User: How can a small binder cover a patch of oily side chains while accommodating the lysines and arginines around it? That is the problem at this site on U3 small nucleolar RNA-associated protein 23 from Nematocida.

Target, possibly a single domain: MKAPRLKQIRRLVKNLERAGYRAPFNILADHEFLIAYHKSQMSLSFLEKLLNGKIRVSTTSCEYKRYTAAVKDKKLIGYVALKKCKHADEFRTLECLSEVVADNNPHHYFMAVAAKYARLKEEKKVPVIFIRSGVVCIETDPSLIKDIKEKEPEGLSSKEKERLEAMFNDTVC

Starting minibinder: SPVEELRALLRNASGASRFFLRMLRAYLPEIERYLDGDDAEEGEEFAQFLVDEHRRVLEERARQ

Structure prediction before any mutation:
């Protein structure tokens, strides 16, 4: 029987912590994720509860403009830090976010993006958060947690091996 | 109990958004599995958190 989704998320985050991710978790969000989150009416405390740690949410100037064009109230966006960018005259999907993440994600960002961008987990080696059917999903490239698995003790039973494999899941929906 | 409050909310959705109800339908069975296993305290804590979040939303609406 598979562990509950909530437990799987916390296992995934704990493994990311072993790879250098630390609370407060840096979450870089696109406007589509923020719009979907706004529609949920949940506070950012819900995301903190899922990750079991404090978070810091930010977005770029480009994504901020797109969000405020679609959502007029300031309740959610007022808690989101602004990272200014120079792309005001040109629209490029996720380019600003990709620049902030940089190669190999040295600042340990999570990317909170529209579900159609989940492939970024492989391209940028970054954990991706998205919403599908009212559920918060997290996916990461297996390479971010693979080295931890290789250090497991020898002599484990079949049940213990099965439990360890569940602990290193890279996708939770 | 917070789980019974969430179940009642699913039966009588007055005041709850479609997104919140969809979230409840996805998470409530998993909370119940927590309560049946070794993680009952976490399950009750998460259930209570969802109850409190819904109450916060209702209070904000009442003020607008």
């Amino acid at each position: 029987m598979k562990a509950p989704r909530l437990k799987q998320i916390r296992r995934l985050v704990k493994n990311l912590e072993r790879a250098g991710y630390r609370a407060p978790f840096n979450i870089l969000a696109d406007h589509e994720f923020l719009i979907a989150y706004h529609k949920s009416q949940m506070s950012l405390s819900f995301l903190e509860k899922l990750l079991n740690g404090k978070i810091r949410v930010s977005t770029t100037s480009c994504e901020y403009k797109r969000y405020t064009a679609a959502v007029k109230d300031k309740k959610l966006i007022g808690y989101v830090a602004l990272k200014k960018c120079k792309h005001a005259d040109e629209f490029r999907t996720l380019e600003c976010l990709s620049e902030v993440v940089a190669d190999n994600n040295p600042h340990h960002y999570f990317m909170a993006v529209a579900a159609k961008y989940a492939r970024l987990k492989e391209e940028k080696k970054v954990p991706v958060i998205f919403i599908r059917s009212g559920v918060v999903c997290i996916e990461t490239d297996p390479s971010l947690i693979k080295d931890i698995k290789e250090k497991e003790p020898e002599g484990l039973s079949s049940k213990e091996k099965e439990r360890l494999e569940a602990m290193f899941n890279d996708t939770v929906c | 109990s917070p789980v019974e409050e969430l179940r009642a909310l699913l039966r009588n959705a007055s005041g709850a958004s479609r997104f919140f109800l969809r979230m409840l339908r996805a998470y409530l069975p998993e909370i119940e599995r927590y309560l049946d296993g070794d993680d009952a305290e976490e399950g009750e804590e998460f259930a209570q958190f969802l109850v409190d979040e819904h109450r916060r939303v209702l209070e904000e609406r009442a003020r607008q």

Advisor: It has to balance burying nonpolar surface against satisfying polar groups. All structures and outcomes here come from computation, not measurement. Each mutant alters the binder and is built on, and compared with, the best design so far.

User: Binder Asp39 forms a salt bridge from a loop to target Lys7. What does aspartate 39 to serine do?

Advisor: Predicted binding is essentially unchanged, so aspartate stays. Serine only grazes Lys7, but binder Asp38 takes over the bridge, which may compensate.

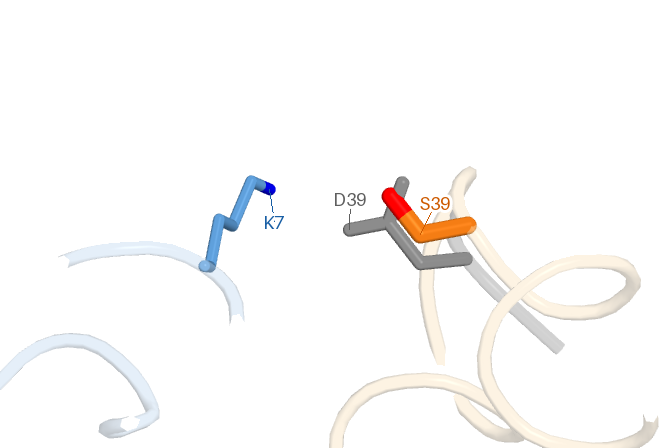
Aspartate 39 to serine beside target Lys7, with the old side chain gray, the new one orange and target residues blue. Only one of the repeated predictions is pictured each time, with dashes for its possible hydrogen bonds; only those that persist from model to model count as bonds in the text.

User: Glu53, in binder helix 3, lies against target Met42 and hydrogen-bonds to Ser43's backbone and side chain. What about glutamate 53 to tyrosine?

Advisor: It ranks far lower. No reliable pose emerges, but the bulky ring probably cannot reproduce those bonds.

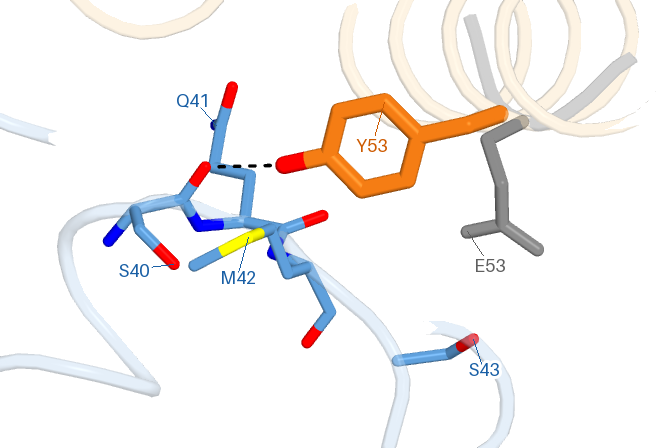
Glutamate 53 to tyrosine near target Met42 and Ser43.

User: On the same helix, Phe49 rests against target Ser45, Phe46 and Lys49. And phenylalanine 49 to leucine?

Advisor: The predicted effect is negative. The bound arrangement is uncertain, though leucine may cover less of this surface.

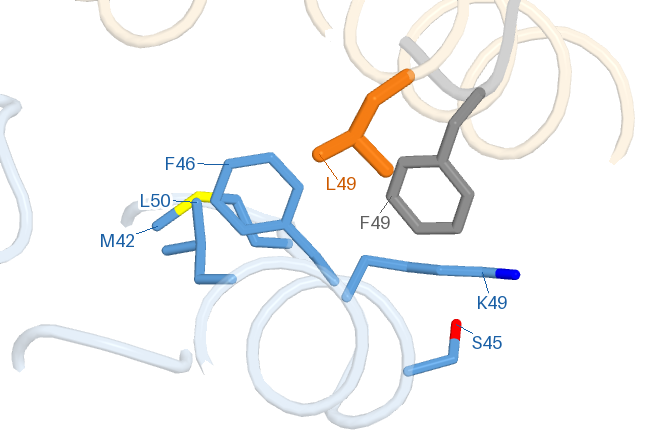
Phenylalanine 49 to leucine near target Ser45, Phe46 and Lys49.

User: And phenylalanine 49 to asparagine, at that same patch?

Advisor: Predicted binding is greatly reduced, again without a dependable pose. A small polar amide presumably loses even the nonpolar contact that leucine could offer.

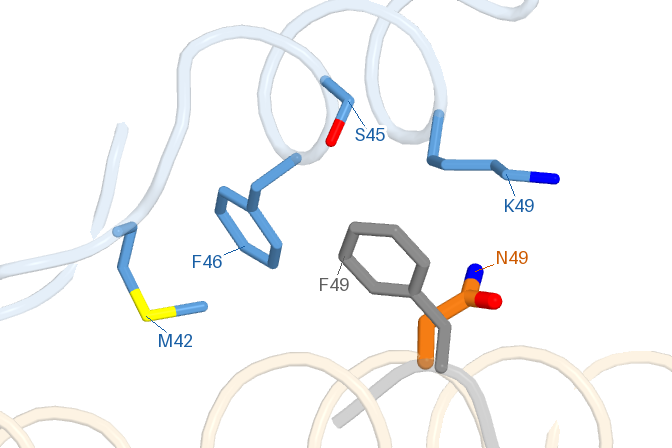
Phenylalanine 49 to asparagine near target Ser45, Phe46 and Lys49.

User: Phe19, in binder helix 2, touches target Lys39 and Ser40. How does phenylalanine 19 to glutamate fare?

Advisor: It is expected to enhance affinity greatly, giving a new best design so far. Glu19 still touches Lys39, binder Phe20 gains contact with target Gln41, and binder Arg33 bonds to the backbone of target Lys2. No new salt bridge appears, so the benefit may lie in removing a large ring from a polar edge.

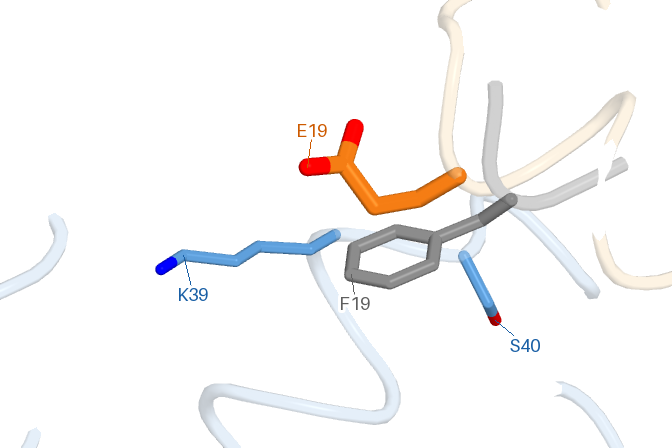
Phenylalanine 19 to glutamate beside target Lys39 and Ser40.

User: With Glu19 in place, binder Glu53 still meets target Met42 and Ser43. What does glutamate 53 to tyrosine do now?

Advisor: It again ranks far lower, with no trustworthy pose. Losing the Ser43 bonds remains a plausible cause.

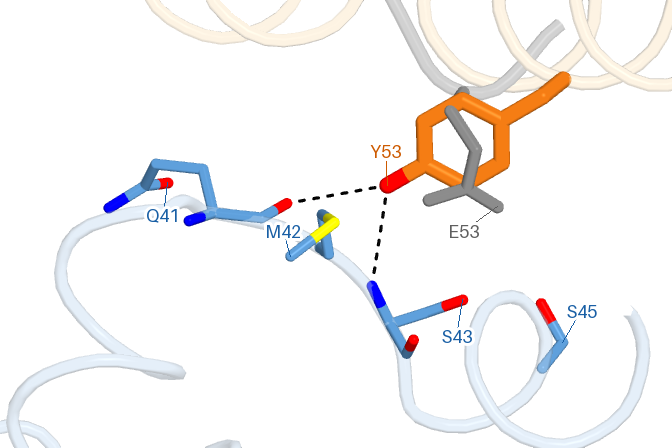
Glutamate 53 to tyrosine near target Gln41, Met42 and Ser43.

User: Tyr34, in helix 2, touches target Pro4 and Leu6 and bonds to Lys7's backbone, while binder Phe49 covers the patch around target Phe46. What about tyrosine 34 to isoleucine with phenylalanine 49 to glutamine?

Advisor: The predicted effect is strongly negative, and the pose is unresolved. The earlier losses at position 49 make glutamine a suspect, but the two effects cannot be separated.

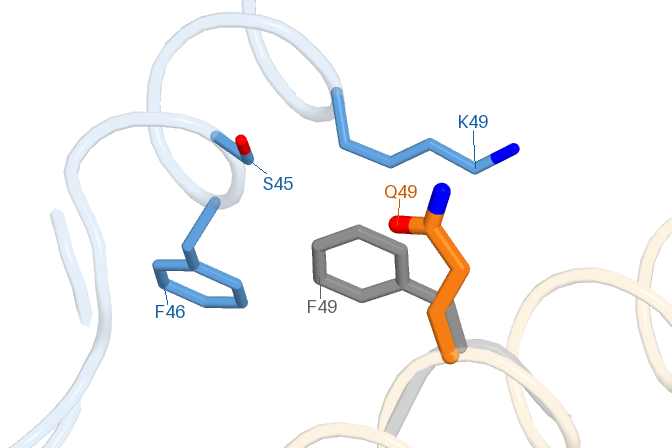
Phenylalanine 49 to glutamine, overlaid on the earlier pose, near target Ser45, Phe46 and Lys49.

User: Arg33, also in helix 2, touches target Pro4 and bonds to the backbones of Lys2 and Ala3. And arginine 33 to phenylalanine?

Advisor: That is expected to reduce affinity sharply. The new contacts are uncertain, but the ring's inability to donate those hydrogen bonds may be responsible.

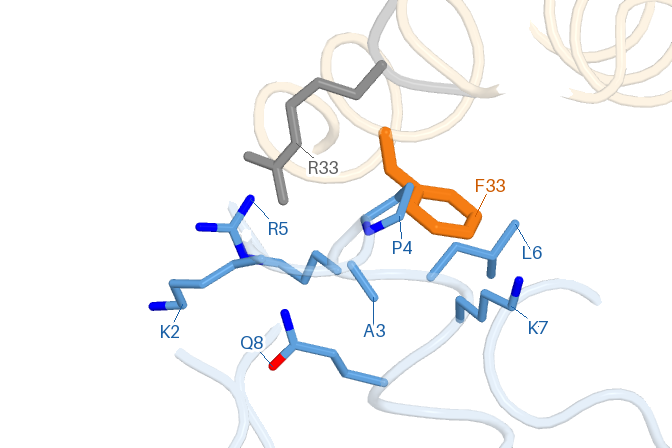
Arginine 33 to phenylalanine, overlaid on the earlier pose, near target Lys2, Ala3 and Pro4.

User: Back at target Met42 and Ser43, what about glutamate 53 to glutamine?

Advisor: It ranks far lower. Gln53 keeps the same contacts, so those do not explain it. Elsewhere, binder Ser17 loses a hydrogen bond to target Gln41, and binder Phe46 leaves target Leu50. A charged carboxylate may anchor this region better than an amide.

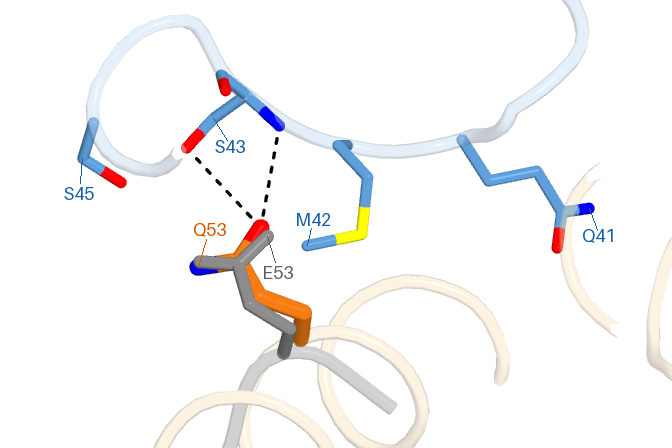
Glutamate 53 to glutamine near target Met42 and Ser43.

User: What does aspartate 39 to glutamine do, given the bridge to target Lys7?

Advisor: Predicted binding is reduced. Gln39 touches Lys7, but this time no substitute bridge appears, which may explain the difference from serine. The contacts that binder Phe20 and Arg33 gained earlier also disappear.

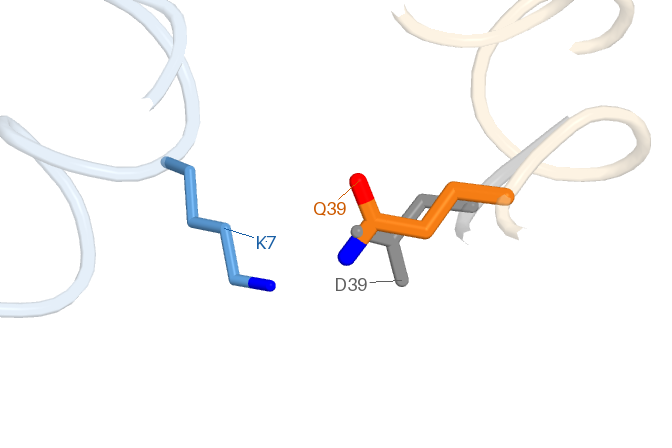
Aspartate 39 to glutamine beside target Lys7.

User: Binder Tyr34 meets target Pro4, Leu6 and Lys7, and Arg56 in helix 3 bonds to target Gln41's backbone. What about tyrosine 34 to aspartate with arginine 56 to glutamate?

Advisor: The pair ranks far lower. Asp34 retains only Pro4, Glu56 has no lasting contact, and binder Ser17 loses its hydrogen bonds. Either mutation could be responsible.

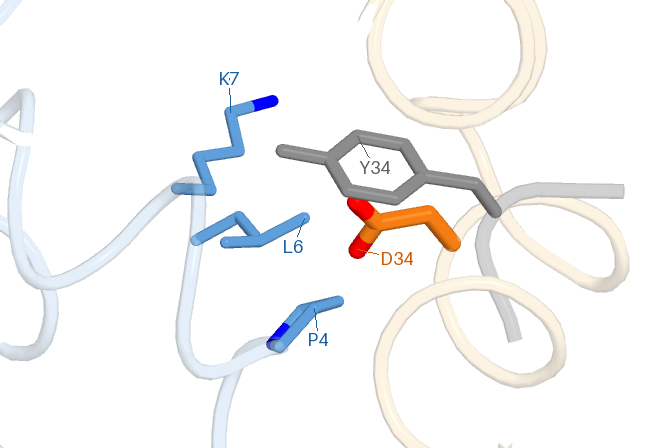
Tyrosine 34 to aspartate near target Pro4, Leu6 and Lys7.

User: Ala16, in a binder loop, just brushes target Gln41. And alanine 16 to valine?

Advisor: Predicted binding is greatly improved, and Val16 joins Glu19 in the best design so far. Valine also only brushes Gln41, so the contacts leave the gain unexplained.

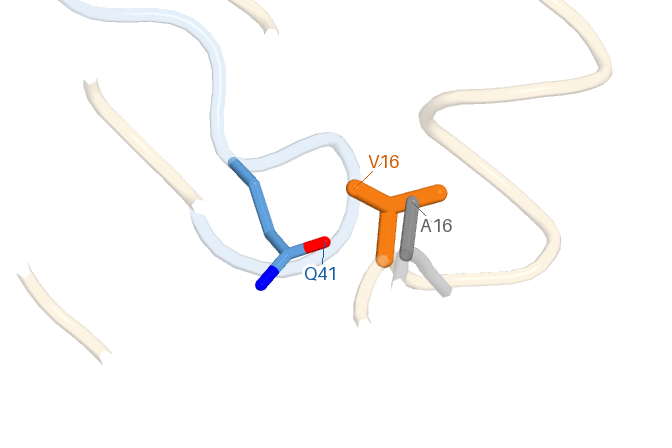
Alanine 16 to valine beside target Gln41.

User: Tyr27, in helix 2, touches target Leu6, Phe46 and Val135 and bonds to Val136's backbone. What about tyrosine 27 to phenylalanine, together with valine 16 to glutamate beside target Gln41?

Advisor: The predicted effect is strongly negative. Phe27 lacks that bond and now touches target Arg5, Phe46 and Leu50, while Glu16 hardly reaches Gln41. The missing hydroxyl may matter, but so may losing valine.

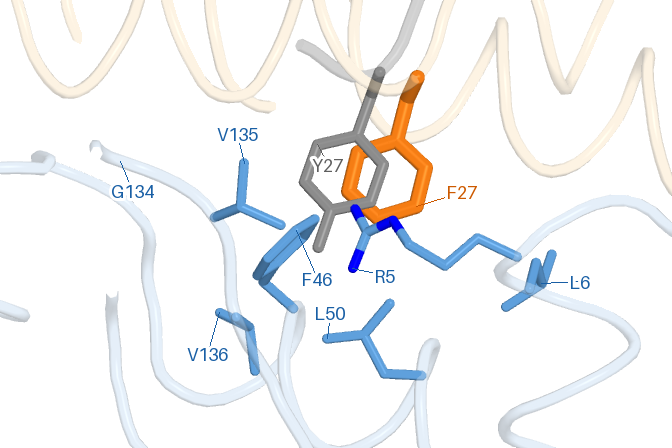
Tyrosine 27 to phenylalanine near target Phe46, Val135 and Val136.

User: Binder loop residue Ser17 hydrogen-bonds to target Gln41 and the backbone of Lys39. How does serine 17 to leucine fare?

Advisor: It is expected to reduce affinity substantially. Leucine scarcely meets Gln41, and binder Phe20 and Met23 lose target Ser40 and Ile131, respectively. Serine's bonds probably help seat this whole stretch.

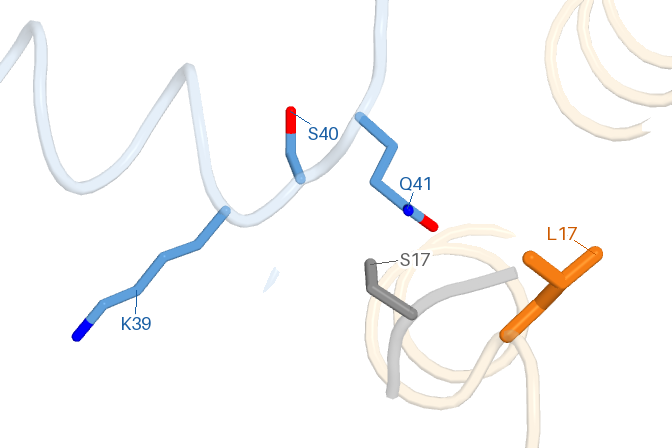
Serine 17 to leucine near target Lys39, Ser40 and Gln41.

User: Binder Glu19 now lies against target Lys39 and Ser40. And glutamate 19 to aspartate?

Advisor: It ranks lower. Asp19 keeps the charge and the Lys39 contact but loses Ser40, suggesting that fit matters here.

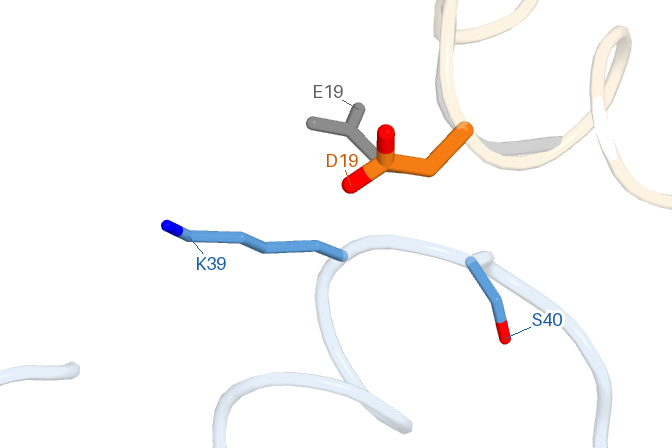
Glutamate 19 to aspartate beside target Lys39 and Ser40.

User: Neither Pro29 in helix 2 nor Gly43 in helix 3 consistently touches the target. What about proline 29 to alanine with glycine 43 to leucine?

Advisor: The predicted effect is positive, and both are carried forward. Leu43 and binder Asp39 now contact target Pro4, while binder Tyr34 trades target Leu6 and Lys7 for Ala3. Added packing could help, as could replacing two poor helix formers, but neither mutation is tested alone.

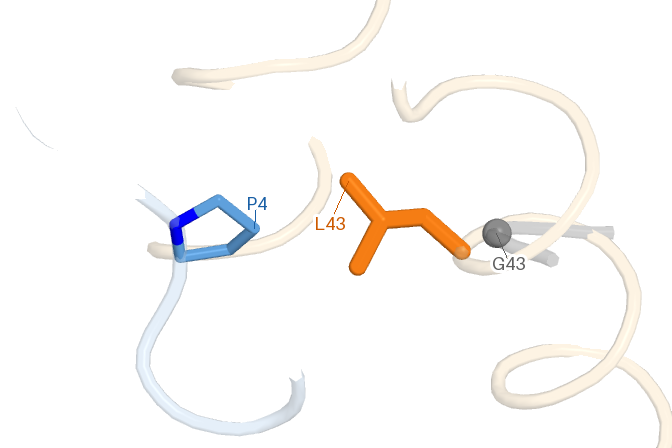
Glycine 43 to leucine beside target Pro4.

User: Glu42, in helix 3, touches target Leu6 and forms a salt bridge with Arg10. What does glutamate 42 to aspartate do?

Advisor: It ranks about the same, so glutamate stays. Asp42 loses the bridge and only skims Leu6, suggesting that these contacts contribute little.

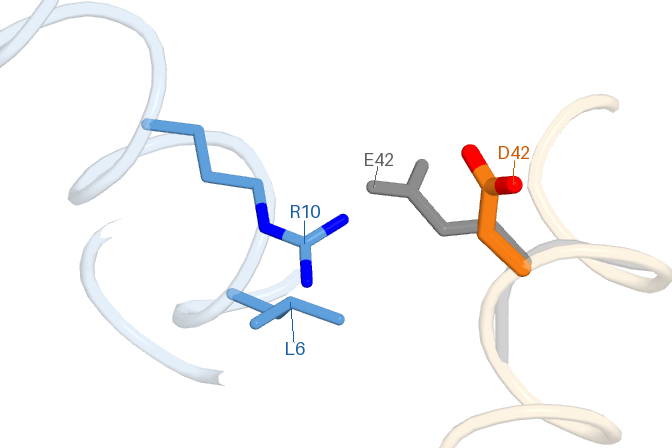
Glutamate 42 to aspartate near target Leu6 and Arg10.

User: And glutamate 19 to proline, at the contact with target Lys39 and Ser40?

Advisor: Predicted binding is about unchanged, and Glu19 is retained. Proline touches both residues, supporting the idea that fit matters more than charge here.

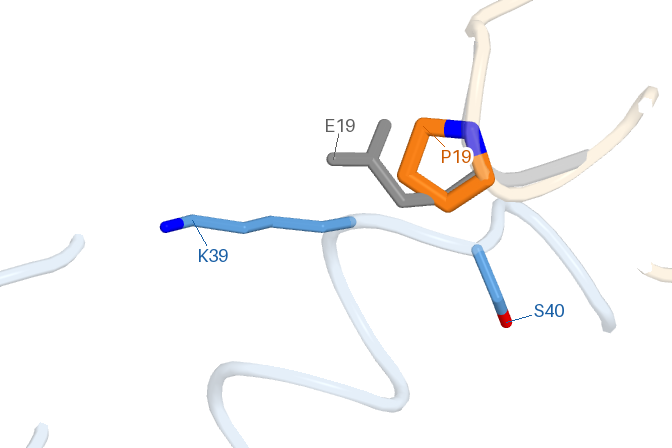
Glutamate 19 to proline beside target Lys39 and Ser40.

User: Binder Asp39 now touches target Pro4 as well as pairing with Lys7. What about aspartate 39 to arginine?

Advisor: It ranks lower. Arg39 touches both, but puts positive charge near target Lys7 and Arg11, probably causing repulsion.

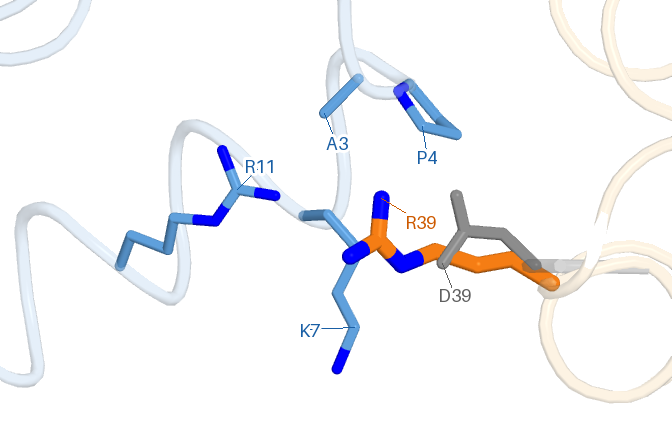
Aspartate 39 to arginine near target Pro4, Lys7 and Arg11.

User: Which design is best overall?

Advisor: The one combining alanine 16 to valine, phenylalanine 19 to glutamate, proline 29 to alanine and glycine 43 to leucine. It ranks far higher than the start and has a confidently predicted interface.

Its sequence: SPVEELRALLRNASGVSREFLRMLRAYLAEIERYLDGDDAEELEEFAQFLVDEHRRVLEERARQ

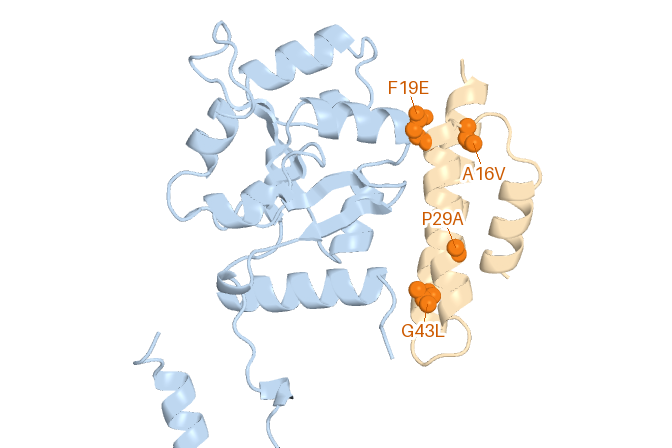
The final complex, with the target pale blue, the binder pale orange and side chains that differ from the start as orange spheres.

User: So what does this target want from a binder?

Advisor: The predictions favor a nonpolar center with well-placed polar groups around it. Binder Met23, Tyr27, Phe46, Phe49 and Leu50 surround target Phe46, with the aromatic ring preferred at 49. Alongside them, a small hydroxyl-bearing residue at 17 bonds to target Lys39 and Gln41, and a carboxylate at 53 bonds to target Ser43.

Elsewhere on the binder, they favor valine at 16, glutamate or proline at 19, arginine over phenylalanine at 33, aspartate or serine at 39, and Ala29 with Leu43. Keeping Tyr27, Tyr34 and Arg56 looks prudent, although each is changed only in a double mutant. They disfavor leucine at 17, phenylalanine or aspartate at 19, glutamine or arginine at 39, smaller or polar residues at 49, and tyrosine or even the closely matched glutamine at 53.